# Editing a minibinder against mitochondrial methylmalonyl-CoA epimerase

The starting design was an 83-residue helical minibinder that sat against mitochondrial methylmalonyl-CoA epimerase through its third and fourth helices. All structures and binding effects here were computed, not measured.

Target: MPSKLSKGSDLSLPVYPALPQQRFVRRLSSAALPSVGRLNHVAIAVPSLEEAAQKYRDVLGVKVSAPQSLPEHGVRVVFVELPNTKLELLEPLGSSSPIAGFLQKNSAGGIHHICLEVDDIHASMRHVGERVRLLDKQPKIGAHGLPVVFAHPKDLCGVLTELEEVKR

Starting design: DDFDDLDPDYGFFFNLADDYGGNDAYYDFAYQLYLIYKRRGFSPDEAYYKFDLFADALDDDYGDDDDDADFDLDYFLFALRAQ

Structure prediction before any mutation:
Amino acid sequence: MPSKLSKGSDLSLPVYPALPQQRFVRRLSSAALPSVGRLNHVAIAVPSLEEAAQKYRDVLGVKVSAPQSLPEHGVRVVFVELPNTKLELLEPLGSSSPIAGFLQKNSAGGIHHICLEVDDIHASMRHVGERVRLLDKQPKIGAHGLPVVFAHPKDLCGVLTELEEVKR
Amino acid sequence: DDFDDLDPDYGFFFNLADDYGGNDAYYDFAYQLYLIYKRRGFSPDEAYYKFDLFADALDDDYGDDDDDADFDLDYFLFALRAQ
């Protein structure tokens, strides 16, 4: 039977016995949950960039970019522009490409990771990092020139997830 | 390889690989992390953090393959280089 003792979100008050309430596992507060905005992109590893780009362009009728080599990242990329997001088609570049192992296990290709936009990467890292493993302690400048961090796929249902800060 | 064997920065990563067990996988990772460090720079705390993540990934690969497809070394290496 509650009593109207408290205004706002002040701490636990004497209406209830203190000790039994403190034995419950405290639920995480959602009052300061970081805001996830748009899906920035879906990265798709492919064995042949030219063939994949041709299929997207000719079969699905979508706009594709010219191929771009990113040797520091060990990939070639084609962007597929959609009205609400983009796809990044990735082909290995060089013998030590970081997507080569993925393609050995997924020879026809497949979705490699997703990128979600956030408006405050540090707030997101504080909240997310309490619950899942982040692959960096501090954000880094990603390929788009914006702060990014990756979250461990094991901790997000098997999906490698990139957070990218895009200010509104 | 293009690095100088007398580079003190490489010595740091080499010694860190030793501390984590000193097998070929750790030395290969140390060299990759050193190359990224020379391009971007980062704190020693970040280096230790990345080595802990790598060590966990190696343990997962050597552990039990029945229930452990969880952390793919390829994902970790991709994330490391995509930045």

On binder helix 3, Y49, K50 and L53 lay along target residues L134 to K137. On helix 4, Y75, F78 and A79 covered a largely nonpolar target surface including P98, F102, F150 and L160, while binder R81 and A82 hydrogen-bonded through their backbones to target H73.

## Trial 1

F42->L changed a loop residue with no lasting target contact. In this variant, the predicted interaction was essentially preserved. Leucine made no lasting contact either, and the starting design remained the running best.

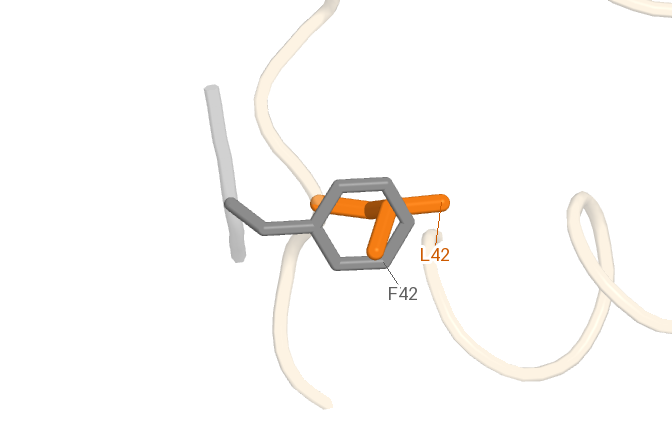
F42->L, with the old side chain gray and the new orange; target residues, blue in close-ups, are too distant to appear. Here and below, any dashes link polar atoms that lie close in one sampled model; the text goes by what most predictions agree on, which may be fewer bonds.

## Trial 2

D72->Q and F78->V altered helix 4. D72 had no stable contact, whereas F78 nestled among target P98, I99, H112, H113, F150 and L160. Engineered into the running best, the pair loosened predicted binding. The variant could not be placed reliably. Valine may have underfilled the pocket, though neither edit was isolated.

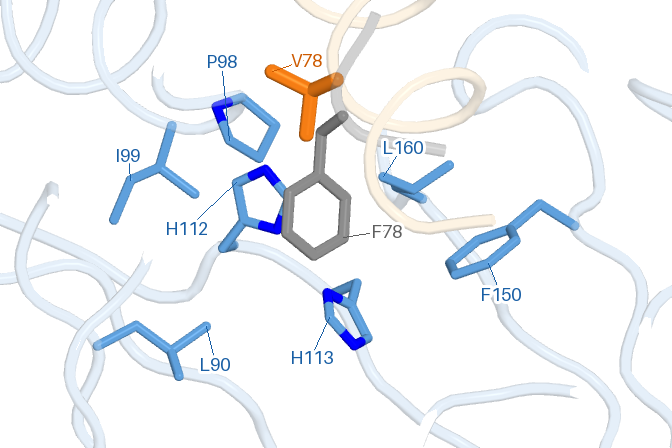
F78->V among target L90, P98, I99, H112, H113, F150 and L160.

## Trial 3

F78->H changed the same pocket residue alone. When placed in the running best, it shifted predicted binding unfavorably. No dependable pose emerged, but histidine's polar ring probably suited the greasy pocket less well.

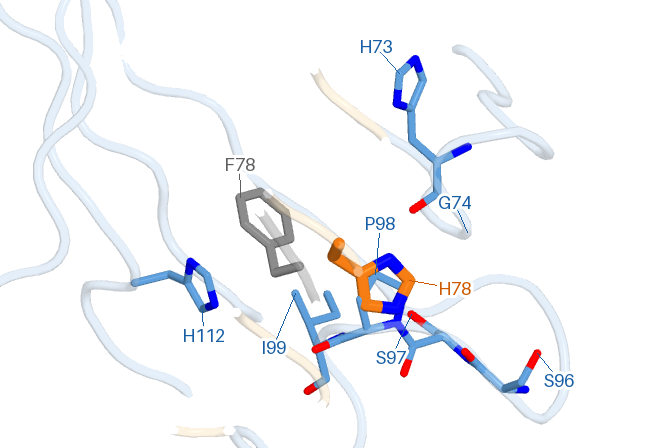
F78->H overlaid on the earlier pose, near target P98, I99 and H112.

## Trial 4

F76->Y, R81->H, A82->S and Q83->I came together. F76 had touched target L135, R81 and A82 had hydrogen-bonded to target H73, and Q83 to target D136. In this variant, the computed interaction was roughly preserved, though its geometry was uncertain. This tentatively suggested a tolerant C-terminus, and the edits were not kept.

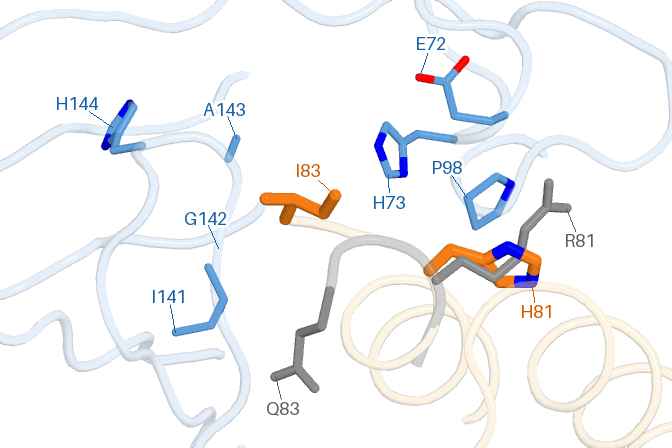
Q83->I and R81->H near target E72, H73, P98 and A143.

## Trial 5

G11->D and D70->K changed residues without stable contacts. Alongside them, F76->Q removed a ring from target L135, and R81->L replaced a hydrogen-bond partner of target H73 and S96. Together they tightened predicted binding and were carried forward.

L81 kept the backbone bond to target H73 and rested against H73 and P98, while Q76 only grazed target L135. Binder D68 gained a salt bridge to target K154, and binder D74 lost one to target K105. Leucine's nonpolar contact may have helped, but credit could not be assigned.

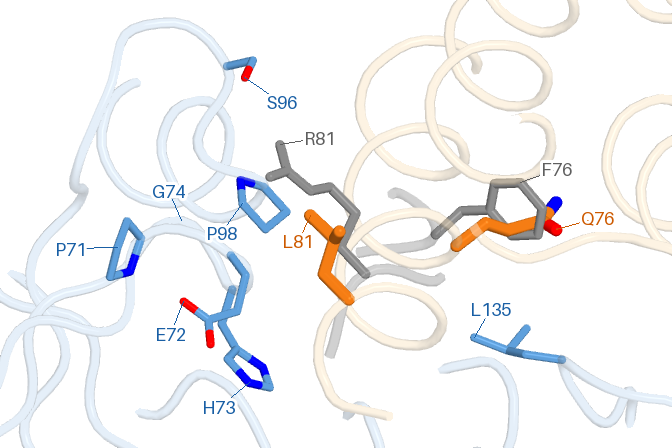
R81->L and F76->Q with target H73, S96, P98 and L135.

## Trial 6

Y49->I was paired with A79->K. Y49 had hydrogen-bonded to the target's L134 backbone and leaned on D136 and K137; A79 had touched target L135 and F150. Placed in the running best, the pair shifted predicted binding very unfavorably. The pose was unresolved; burying a charge or losing tyrosine's contacts could have been responsible.

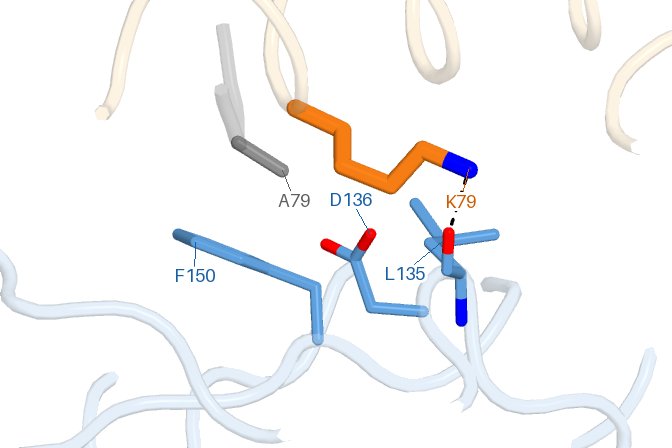
A79->K beside target L135, D136 and F150.

## Trial 7

F78->L replaced the ring enclosed by target L90, P98, I99, H112, H113 and F150. In this variant, the modelled interaction was weakened, with no trustworthy placement. Taken with valine and histidine, this suggested that the pocket preferred a large, flat, nonpolar side chain.

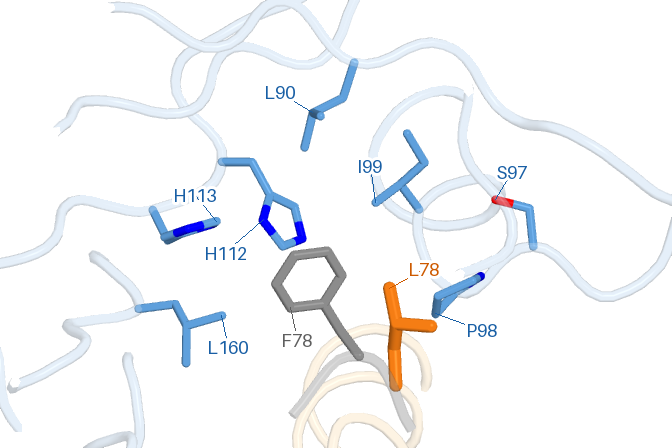
F78->L overlaid on the earlier pose, among target L90, I99, H112 and H113.

## Trial 8

Y20->A, D60->I, D61->N and F78->N were combined. Y20 and D61 lacked stable contacts, D60 had formed a salt bridge with target R133, and F78 had filled its pocket. Engineered into the running best, the set greatly loosened predicted binding. New contacts could not be established. A small polar amide plausibly fitted the pocket poorly, and removing D60's charge may have added to the cost.

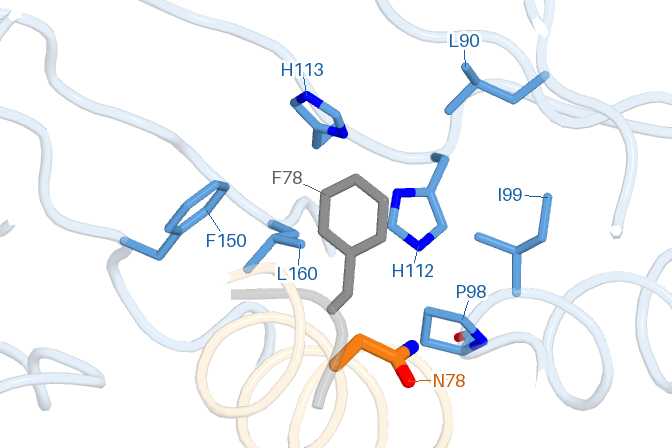
F78->N overlaid on the earlier pose, among target L90, I99, F150 and L160.

## Trial 9

A79->M lengthened the side chain facing target L135 and F150. In the running best, it shifted computed binding unfavorably and left the pose uncertain. Since methionine is nonpolar, crowding seemed the likely cause, which would also fit the earlier lysine variant.

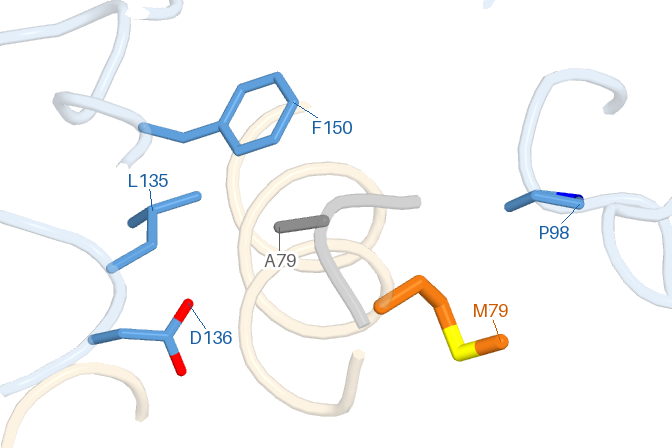
A79->M overlaid on the earlier pose, beside target L135 and F150.

## Trial 10

D59->A removed a helix 3 charge with no persistent target partner. In this variant, the predicted interaction was about the same. Alanine also found no partner, although binder F71 picked up target G101. The edit was not kept.

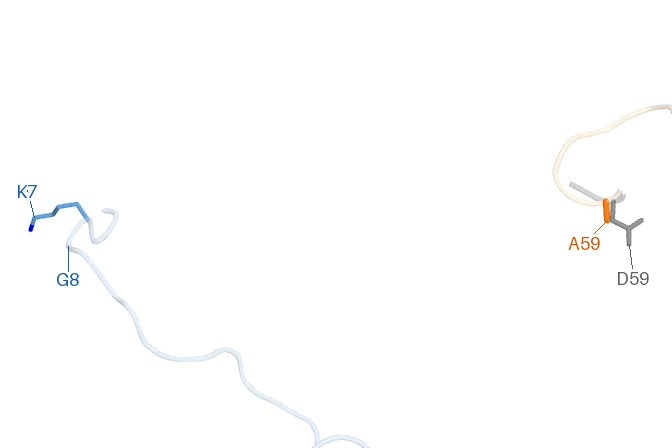
D59->A with target K7 and G8.

## Trial 11

F71->L changed a helix 4 residue lying against target K105. Engineered into the running best, it greatly tightened predicted binding and was carried forward. L71 touched target F102 as well as K105. Binder Y75 regained target F102, and binder D68 moved its salt bridge from target K154 to K105. The smaller leucine probably let the binder settle more snugly against this target helix.

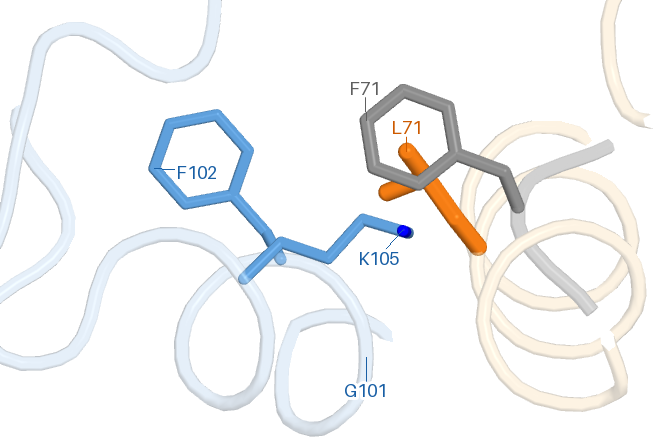
F71->L against target G101, F102 and K105.

## Trial 12

L71->D and L81->R put charges where L71 had touched target F102 and K105, and L81 target H73 and P98. Placed in the running best, they shifted predicted binding unfavorably. D71 formed a salt bridge with target K105, and R81 added hydrogen bonds to the target backbone at P71, E72 and S96. However, binder positions 71 and 75 both lost target F102. The new polar contacts apparently did not repay the lost nonpolar burial.

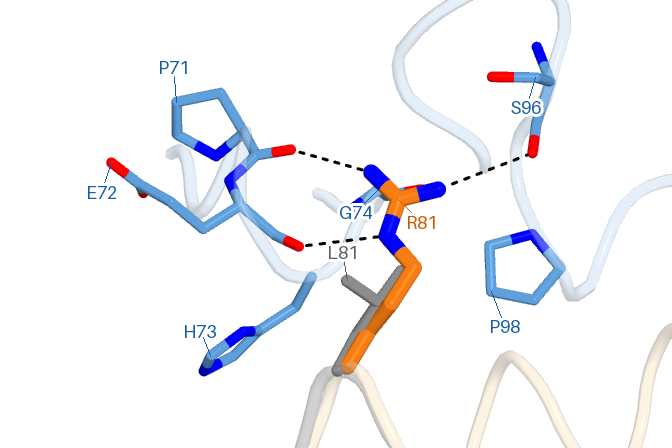
L81->R near target P71, E72, H73, S96 and P98.

## Trial 13

Q32->N and Y75->F accompanied L71->D and L81->R. Q32 had brushed target S96, and Y75 had touched target F102, H112, P153 and L160. In this variant, the predicted interaction was greatly weakened. D71 and R81 repeated their previous contacts, N32 had none that lasted, and F75 retained only target P153 and L160. The steeper decline than in trial 12 implicated Y75->F or Q32->N, with the more central position 75 the likelier.

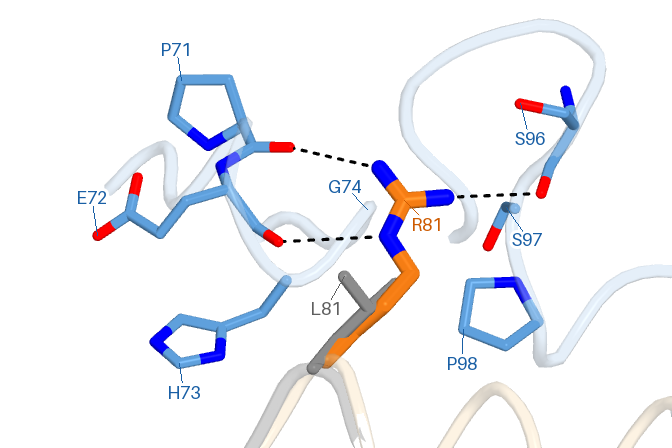
L81->R with target P71, E72, H73, S96 and S97.

## Trial 14

Y49->M and L53->F changed residues lining target R133 to K137. With them came D67->Y, at a residue skimming target Q104 and K105, and D72->R, at one hydrogen-bonded to target H152. Together they sharply loosened modelled binding, and no reliable pose was found. Losing tyrosine's hydrogen bond, crowding the target strand or placing arginine near target K154 might each have contributed.

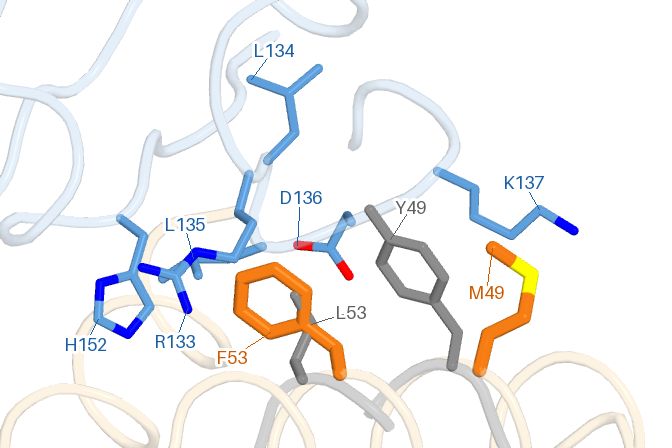
L53->F and Y49->M overlaid on the earlier pose, along target R133 to K137.

## Trial 15

Y49->L and Y75->H replaced tyrosines, the first bonded to the target's L134 backbone and the second seated by target P153 and L160. Placed in the running best, they shifted predicted binding very unfavorably. The geometry was uncertain, but at least one tyrosine appeared important.

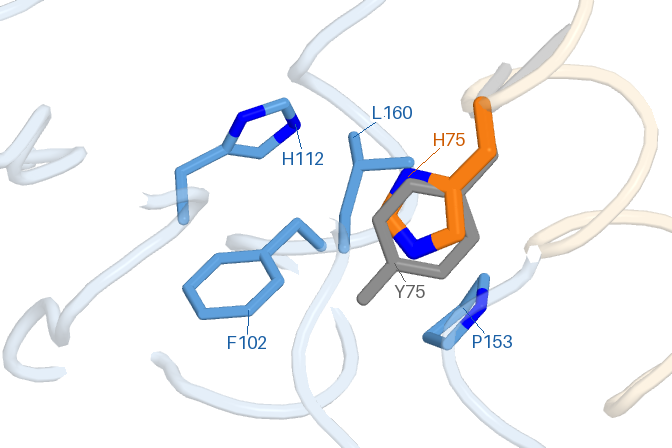
Y75->H among target F102, H112, P153 and L160.

## Trial 16

D56->S was paired with A82->S. D56 had only grazed target R133, while A82 had touched target F150 and shared a backbone hydrogen bond with target A143. In this variant, the predicted interaction was strengthened, and both edits were carried forward.

S56 hydrogen-bonded to target R133 through both backbone and side chain, and S82 kept only the backbone bond. Binder A57 and D72 engaged target K154, while Y75 lost target F102 and H112. The compact S56 may have brought helix 3 closer, though neither serine was tested alone.

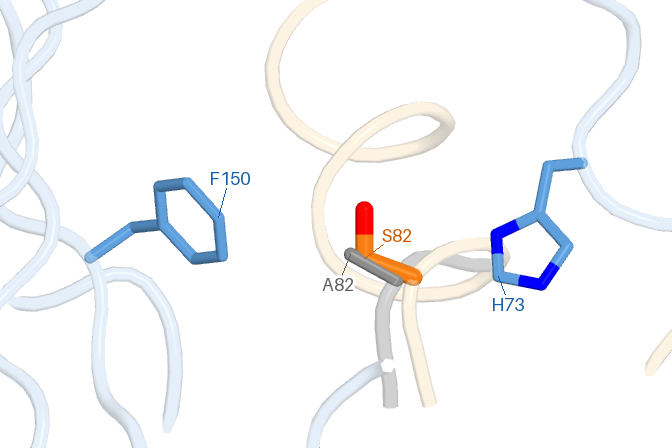
A82->S with target H73 and F150.

## Trial 17

D61->Y and D74->N removed two negative charges. D61 had formed a salt bridge with target K154, and D74 had touched target P98 and hydrogen-bonded to the G101 backbone. Engineered into the running best, the pair greatly loosened predicted binding.

N74 added a bond to the target's A100 backbone. Y61 lay against target K154, but that lysine lost its salt bridges to binder positions 61 and 72 and its bond to binder A57. Disrupting this network was a plausible cause, although the edits were not separated.

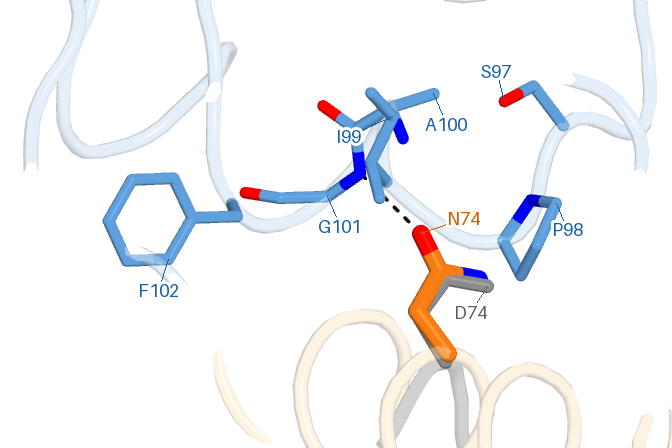
D74->N near target P98, A100 and G101.

## The overall best

The trial 16 design was best, with predicted binding far better than the start. It carried G11->D, D56->S, D70->K, F71->L, F76->Q, R81->L and A82->S.

Final design: DDFDDLDPDYDFFFNLADDYGGNDAYYDFAYQLYLIYKRRGFSPDEAYYKFDLFASALDDDYGDDDDDAKLDLDYQLFALLSQ

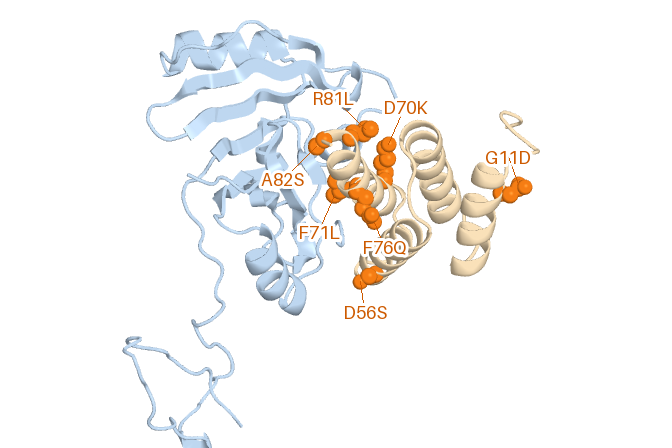
The final complex, with the target pale blue, the binder pale orange and side chains differing from the start as orange spheres.

## What this target wants

The predictions favored a closely fitted nonpolar face on binder helix 4. Single edits gave the clearest evidence: phenylalanine at 78 for the pocket around target I99 and F150, a small alanine at 79 against target L135, and leucine at 71 beside target F102. Combined edits more tentatively supported tyrosines at binder 49 and 75 and leucine at 81.

Around that core, the predictions favored polar partners for the target's basic residues: serine at binder 56 and aspartate at 60 for R133, aspartates at 61 and 72 for K154, and aspartate at 68 for K105. They disfavored smaller or polar residues at binder 78, longer ones at 79 and, less certainly, removing those aspartates or trading the leucines at 71 and 81 for charged side chains.